User: What surface does this 78-residue minibinder cover on its target, the 2-amino-4-hydroxy-6-hydroxymethyldihydropteridine pyrophosphokinase of a Betaproteobacteria bacterium?

Target sequence: MTPIAVEPEPHRYFVGLGANLGDRIGSLKAAVQQLKPWMIEGSLRESSFWESEAIDGPGPDYINAVIRFDCRLAPLALLDVLQGIELAFGRQRSTRNAARTLDLDLLLADDQRIEQDRLQVPHPRMHERAFVLQPLLELDPGLSIPGLGPASEWLGASNDQTCLRLTV

Starting binder: NESLEEAAAFLKEQAEEMKEKGDLADPIVRAMFQILAREAGDEEAADEAFERFLENATDENALEVLLEILEEFLEEHQ

Backbone model:
Amino acid sequence: MTPIAVEPEPHRYFVGLGANLGDRIGSLKAAVQQLKPWMIEGSLRESSFWESEAIDGPGPDYINAVIRFDCRLAPLALLDVLQGIELAFGRQRSTRNAARTLDLDLLLADDQRIEQDRLQVPHPRMHERAFVLQPLLELDPGLSIPGLGPASEWLGASNDQTCLRLTV
Amino acid sequence: NESLEEAAAFLKEQAEEMKEKGDLADPIVRAMFQILAREAGDEEAADEAFERFLENATDENALEVLLEILEEFLEEHQ
């Protein structure tokens, strides 16, 4: 049975944000503002911004963050919202520069485990990415990833990825 | 279809609240149509509904137009 798009009780979501060109921090802040109307008022928590550098050779550095919020949208409905925001940012910013991206990833939805064609929760690669784990653990140092265990243990295994917390 | 009616009622309520707060913008409206169309199993209808919204809405009547299209969508998909 497919869940309805809107549920009587909210879910707690963690969403990963990333941008690699242009006003990267401004893009992340604008995406959060577009998400706010869907959130339960007062539920938003935001990580610091984190920067990671290209390891070998030229490439745009990413700025990443994670947010946590409560929302009555079902996971697939929230995915529709996230993808709509990404598309709108692409149209505004990328007519001359195809590498300008805004990435919004659904990381966690309460303790659910979802395996569908359009959506996997927990996000299937979150445990391998320091630029997700660092801001995530900033929000919830004791967080356990459903099916994978403590996020802090996965960050320790990813110590070859450099990721710098920005002071803004 | 009870779940479709519940989704439409929620979206109408959210639209009213967002309009009052000045948060009702075209990307939000498009997302509302996408959510409802997916609930109805007719994902292609979202673009048509959004195009109709853009053709008929002004800043002053946007909420009224949105609510009308949501209601028509619900009626067409019962």
């Amino acid at each position: 049975m497919t869940p309805i798009a809107v549920e009587p009780e909210p879910h707690r979501y963690f969403v990963g944000l990333g941008a690699n060109l242009g006003d990267r921090i401004g893009s992340l802040k604008a995406a959060v503002q577009q998400l706010k109307p869907w959130m339960i008022e007062g539920s938003l928590r935001e990580s610091s911004f984190w920067e990671s550098e290209a390891i070998d050779g030229p490439g745009p550095d990413y700025i990443n963050a994670v947010i946590r919020f409560d929302c009555r949208l079902a996971p697939l409905a929230l995915l529709d919202v996230l993808q709509g925001i990404e598309l709108a940012f692409g149209r505004q910013r990328s007519t001359r520069n195809a590498a300008r991206t805004l990435d919004l990833d659904l990381l966690l939805a309460d303790d659910q485990r979802i395996e569908q064609d359009r959506l996997q929760v927990p996000h299937p690669r979150m445990h391998e990415r320091a630029f997700v784990l660092q801001p995530l653990l900033e929000l919830d140092p004791g967080l356990s990833i459903p099916g994978l265990g403590p996020a802090s243990e996965w960050l320790g295994a990813s110590n070859d990825q450099t990721c710098l917390r920005l002071t803004v | 279809n009870e779940s479709l009616e519940e989704a439409a009622a929620f979206l109408k309520e959210q639209a009213e609240e967002m309009k009052e707060k000045g948060d009702l913008a075209d990307p939000i409206v498009r997302a509302m149509f996408q959510i409802l169309a997916r609930e109805a199993g007719d994902e292609e209808a979202a673009d048509e509904a959004f195009e109709r919204f853009l053709e008929n809405a002004t800043d002053e009547n946007a909420l009224e137009v949105l609510l009308e299209i949501l209601e028509e969508f619900l009626e067409e998909h019962q």

Expert: It covers a largely hydrophobic patch formed by the target's helical residues Pro37, Trp38, Ala77 and Val81, along with Leu73 in a loop. Around this lie the target's N-terminal stretch, including Ile4, Ala5 and Val6, and the charged Arg72, Asp80 and Arg118. The binder meets it mainly with its first two helices.

All structures and binding effects here are computed, not measured. Each mutant is compared with the template, the best design up to that point.

User: What does F10Y do in the binder's first helix?

Expert: It is predicted to be beneficial, and the mutant becomes the template. Tyr10 rests against the target's Val6 and Arg72, just as Phe10 does. A hydroxyl may suit the polar surroundings of an arginine, but the unchanged contacts don't explain the gain.

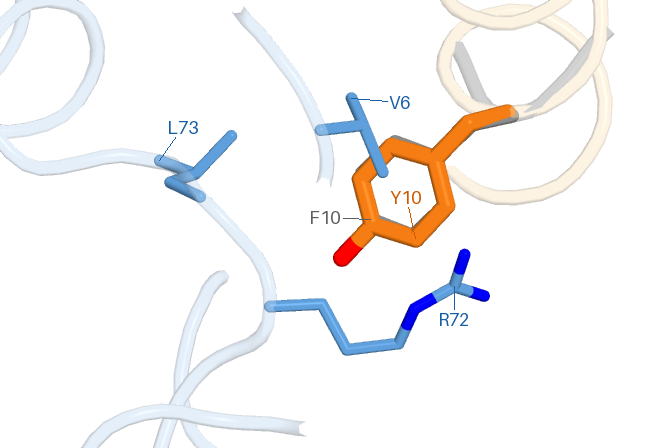
F10Y near the target's Val6, Arg72 and Leu73, with the old side chain gray, the new one orange and target residues blue. Dashes in these pictures mark polar contacts in a single prediction; a bond that most other predictions lack is treated as absent in the text.

User: And M32A, in the second helix?

Expert: That mutant comes out far behind in the prediction. The template's Met32 lies against the target's Trp38, whereas with alanine no reliable binding arrangement emerges. A methyl group is probably too short to cover the tryptophan ring.

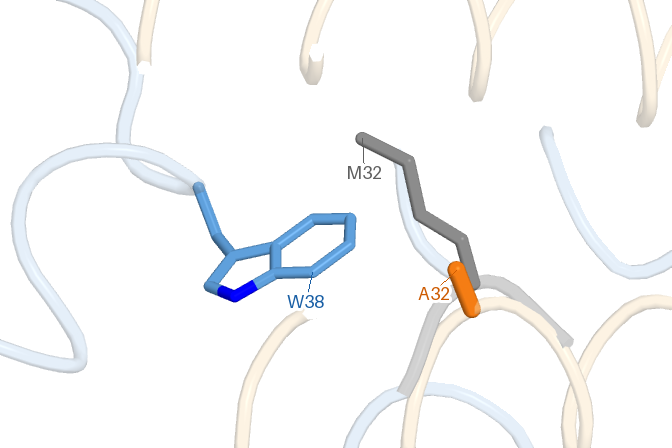
M32A beside the target's Trp38.

User: What about M32Y at the same position?

Expert: It is predicted to be strongly deleterious, again leaving the binder without a dependable placement. Since both a small residue and a bulky ring fail to replace Met32, I infer that the space by the target's Trp38 suits a long, flexible hydrophobic chain.

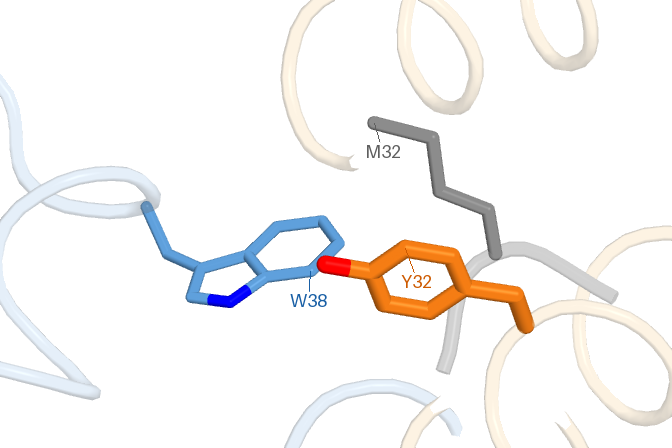
The M32Y mutation, shown with Trp38 of the target.

User: How does Y10I fare?

Expert: It is neutral in the prediction, so Tyr10 stays. Ile10 keeps the contact with the target's Val6 and exchanges Arg72 for Glu7 and Pro8, while the binder's Glu13 forms a salt bridge with Arg72. The binder's Ser3 and Leu11 gain contacts with the target's N-terminal stretch, but its second helix loses those with Leu73, Asp80 and Val81. These shifts may cancel, and a ring is apparently not essential here.

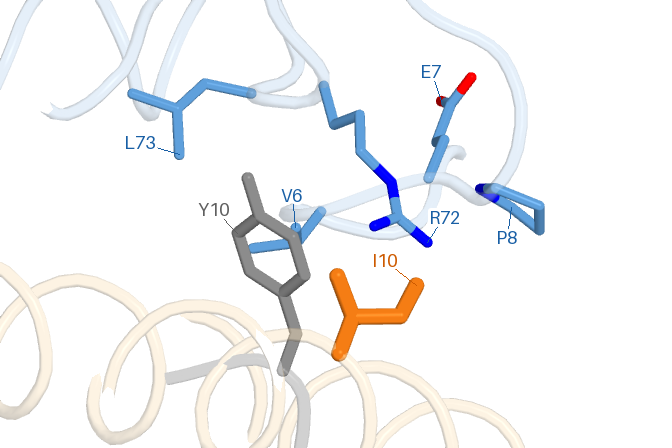
Y10I among the target's Val6, Glu7, Pro8, Arg72 and Leu73.

User: What happens with Y10E?

Expert: The prediction puts it far behind. Glu10 leaves the target's Val6 and Arg72 and only grazes Pro3, Ile4 and Ala5. The binder moves, its Asp26 forming a salt bridge with the target's Arg93, while its Leu11 and Ile35 lose Trp38 and Ile35 also loses Leu73. A carboxylate seems a poor substitute for a hydrophobic surface, even with Arg72 nearby.

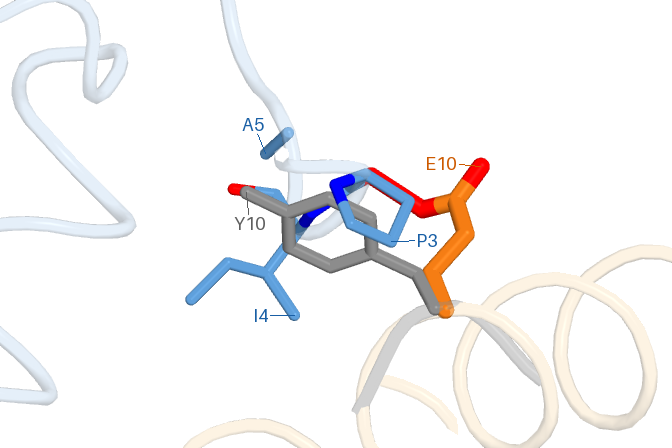
Y10E with the target's Pro3, Ile4 and Ala5, the old binder superimposed on the new pose.

User: What is the effect of R38Y in the binder's second helix?

Expert: It is predicted to be highly deleterious. The template's Arg38 makes a salt bridge with the target's Asp80, despite lying near the like-charged Arg118. With tyrosine, the complex cannot be modelled with confidence. The ring offers no charge and may be awkward to fit between these residues.

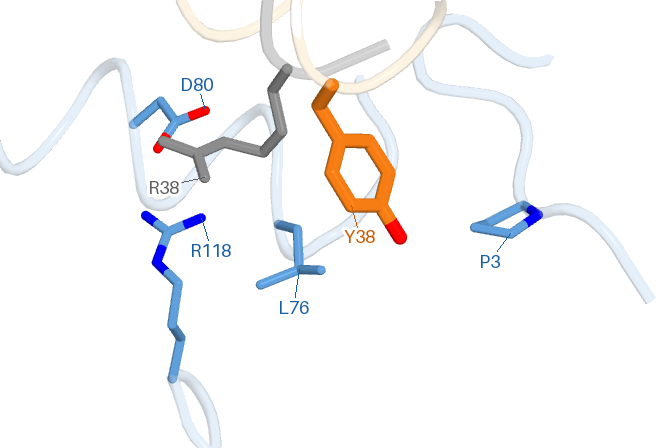
R38Y near the target's Pro3, Leu76, Asp80 and Arg118.

User: And R38K?

Expert: It comes out behind in the prediction. Lys38 keeps both the salt bridge to the target's Asp80 and the proximity to Arg118. Elsewhere, the binder's Tyr10, Gln14 and Glu17 gain contacts at the target's Pro37 or Trp38, but Tyr10 loses Arg72, and the binder's Asp23 and Ile28 lose Pro37. Charge alone seems insufficient, and arginine's reach and broad tip may seat the binder better.

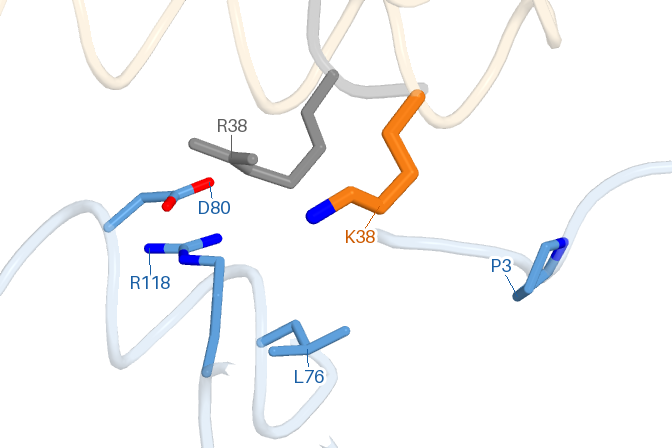
R38K with Pro3, Leu76, Asp80 and Arg118 of the target.

User: How does M18F do, in the first helix?

Expert: The predicted effect is strongly deleterious. Phe18 touches the target's Pro37 and Trp38, as Met18 does, so the contacts don't account for the drop. A rigid ring may simply adapt less well than methionine.

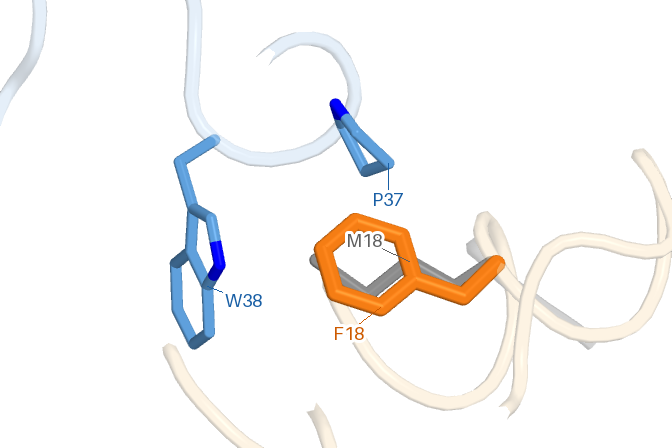
M18F beside the target's Pro37 and Trp38.

User: What about I35W, in the second helix?

Expert: This mutant falls far behind in the prediction. The template's Ile35 nestles among the target's Trp38, Leu73 and Ala77, while the tryptophan version finds no convincing position on the target. The hollow is probably too small for a double ring.

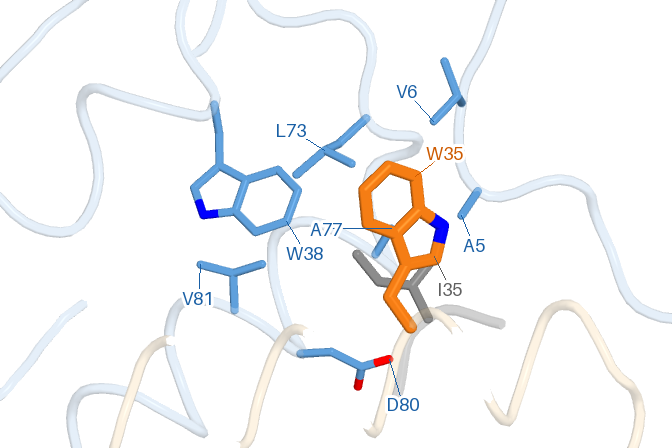
I35W amid the target's Ala5, Val6, Trp38, Leu73, Ala77, Asp80 and Val81.

User: What does Y10Q give?

Expert: A large deleterious effect is predicted. Where Tyr10 lies against the target's Val6 and Arg72, glutamine leaves the binder's whole placement uncertain. Glutamine is uncharged, which suggests that the trouble with glutamate goes beyond charge to a loss of hydrophobic surface.

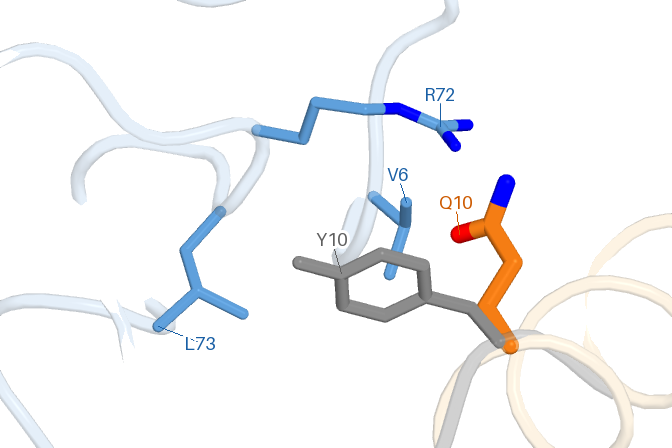
Y10Q near the target's Val6, Arg72 and Leu73, the mutant superimposed on the template's pose.

User: And Y10D?

Expert: It comes out well behind in the prediction, by a large margin. Asp10 touches the target's Ile4 instead of Val6 and Arg72, and the binder shifts. Its Pro27 and Arg30 gain contacts around the target's Gln34, Gly84 and Ile85, but Leu11 and Ile35 lose the same hydrophobic partners as in Y10E. Position 10 appears to need a sizeable hydrophobic group to hold the binder in register.

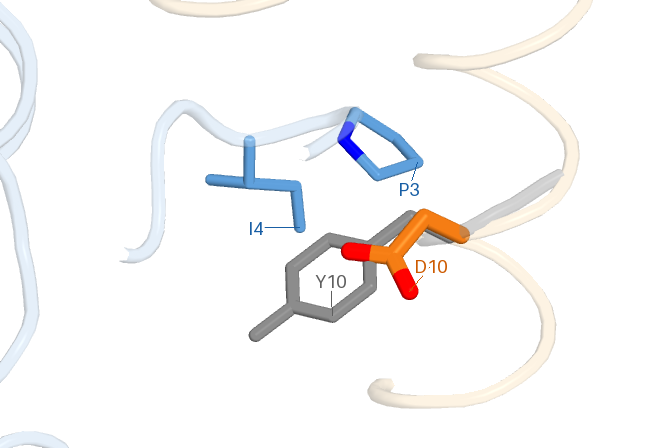
Y10D with the target's Pro3 and Ile4, the old binder overlaid on the new pose.

User: What is predicted for E39Q, in the second helix?

Expert: It is beneficial in the prediction and joins Tyr10 in the template. Glu39 touches the target's Ile4 and Ala5 and hydrogen bonds to the backbone of Ala5. Gln39 bonds to the backbones of both Pro3 and Ala5, and the binder's Arg38 now also leans against the target's Arg118. An amide can donate as well as accept hydrogen bonds, which plausibly suits exposed backbone.

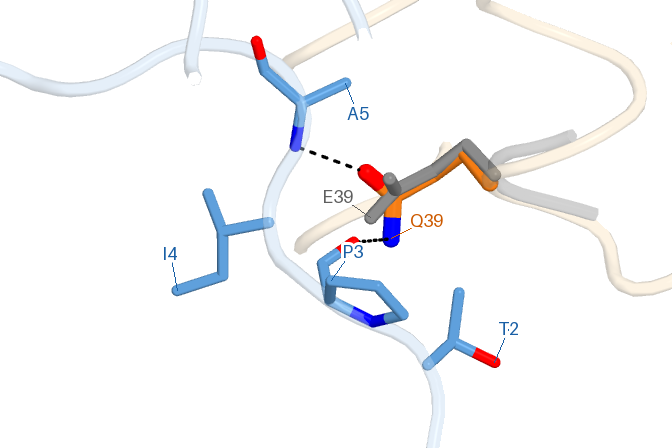
E39Q alongside the target's Thr2, Pro3, Ile4 and Ala5.

User: How about P27I, near the start of that helix?

Expert: The mutant comes out ahead in the prediction and becomes the template. Pro27 touches the target's Ala88, whereas Ile27 reaches both Ala88 and Ile85. The branched side chain likely extends the hydrophobic interface along that target helix.

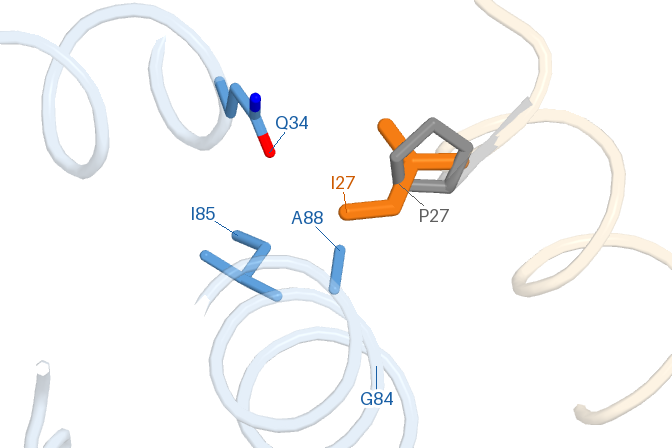
P27I facing the target's Gln34, Gly84, Ile85 and Ala88.

User: What happens with R38E?

Expert: It is predicted to be deleterious, so Arg38 stays. Glu38 swaps the electrostatic partners, forming a salt bridge with the target's Arg118 while sitting near the like-charged Asp80. Pairing with Asp80 seems the better option, although the lysine mutant indicates that side-chain shape matters too.

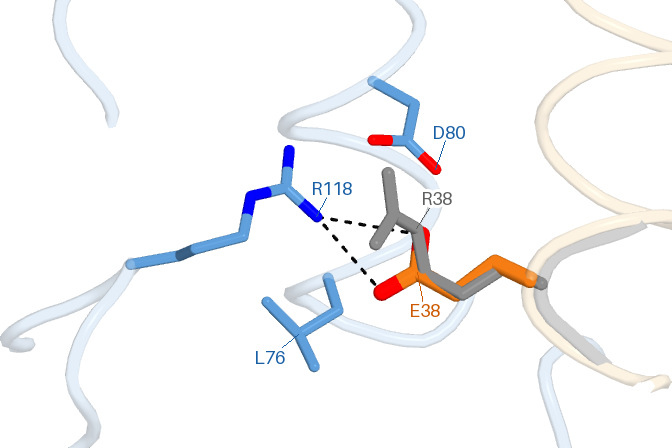
R38E with the target's Leu76, Asp80 and Arg118.

User: What do E6I, A25N, Q34R and F73I do together?

Expert: The combination is predicted to be beneficial, and all four enter the template. In the binder's loop, Asn25 hydrogen bonds to the target's Gln34, where Ala25 has no lasting contact. In the second helix, Arg34 lies against the target's Asp80, as the glutamine it replaces does. Its charge may suit that neighbor, though no salt bridge is seen.

Binder positions 6 and 73, in the first and fourth helices, make no stable target contact before or after, and Gln39 loses its bond to the target's Pro3. This mutant alone can't tell us which mutation deserves credit.

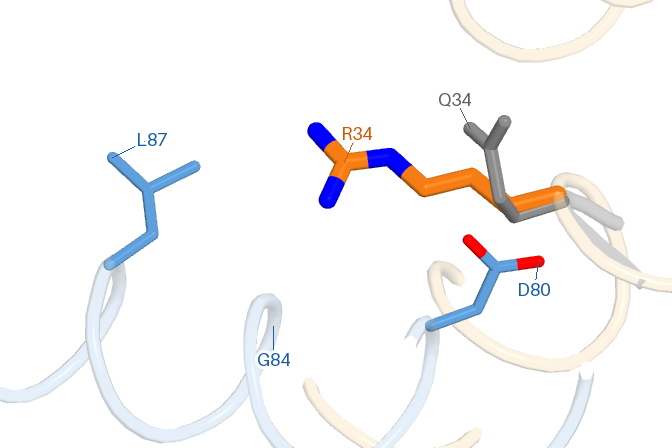
Q34R near the target's Asp80, Gly84 and Leu87.

User: What about I6E, which reverses one of those?

Expert: It comes out level in the prediction, and the template keeps Ile6. Neither residue has a persistent target contact, although the binder's Gln39 regains its bond to the backbone of the target's Pro3. The combination's advantage therefore probably lies among the other three mutations, and that bond alone seems to matter little.

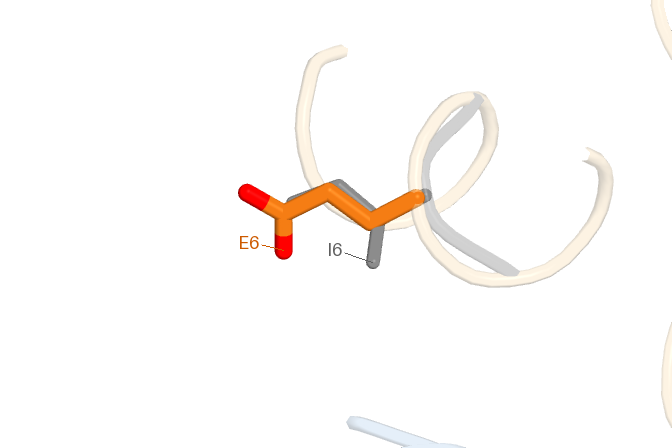
I6E on the binder, with no target residue near enough to draw.

User: And I35Y?

Expert: It is predicted to be severely deleterious. In place of Ile35's fit against the target's Trp38, Leu73 and Ala77, tyrosine yields no trustworthy model of the complex. As with tryptophan, the likely cause is too much bulk.

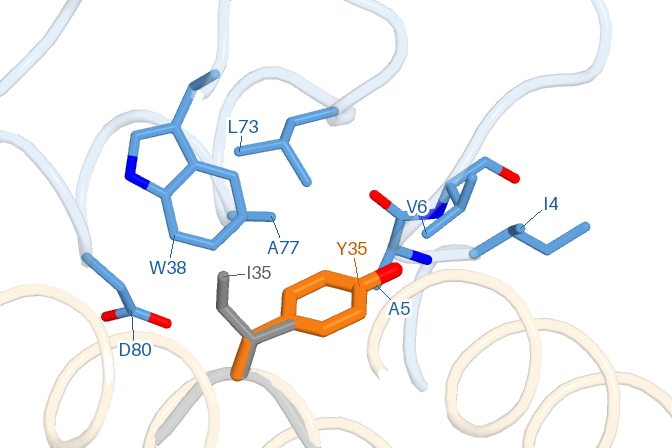
I35Y among the target's Ile4, Ala5, Val6, Trp38, Leu73, Ala77 and Asp80, the mutant overlaid on the template's pose.

User: Which design is best overall?

Expert: The template carrying E6I, F10Y, A25N, P27I, Q34R, E39Q and F73I. It comes out far ahead of the starting binder in the prediction, with a confidently modelled interface.

Final binder: NESLEIAAAYLKEQAEEMKEKGDLNDIIVRAMFRILARQAGDEEAADEAFERFLENATDENALEVLLEILEEILEEHQ

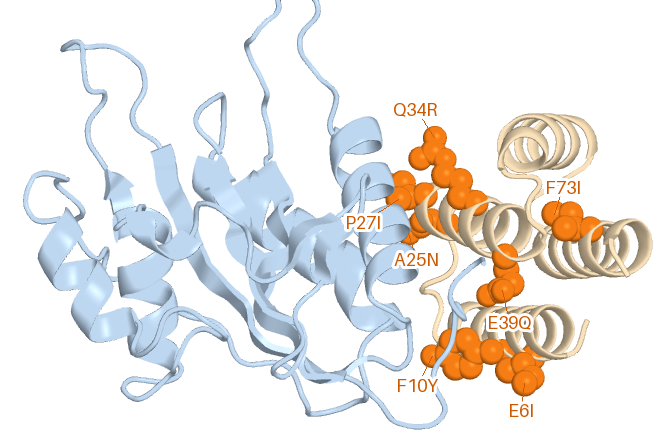
The whole final complex, with the target pale blue, the binder pale orange and side chains that differ from the start as orange spheres.

User: So what does this target want from a binder?

Expert: The predictions favor a close hydrophobic fit around the target's Trp38, supplied by the binder's Leu11, Met18, Ile28, Met32 and Ile35. They prefer flexible methionine at 18 and 32 and compact isoleucine at 35. Binder position 10, by the target's Val6, needs a sizeable hydrophobic group, with tyrosine ahead of phenylalanine and isoleucine about level with tyrosine. Isoleucine at 27 extends the coverage to the target's Ile85.

At the rim, they favor arginine at binder position 38 for the target's Asp80, and glutamine at 39 for the N-terminal backbone. Asn25 and Arg34 are supported only as part of a combination. The changes they disfavor are the aromatic rings tried at binder positions 18, 32, 35 and 38, alanine at 32, acids or glutamine at 10, and lysine or glutamate at 38.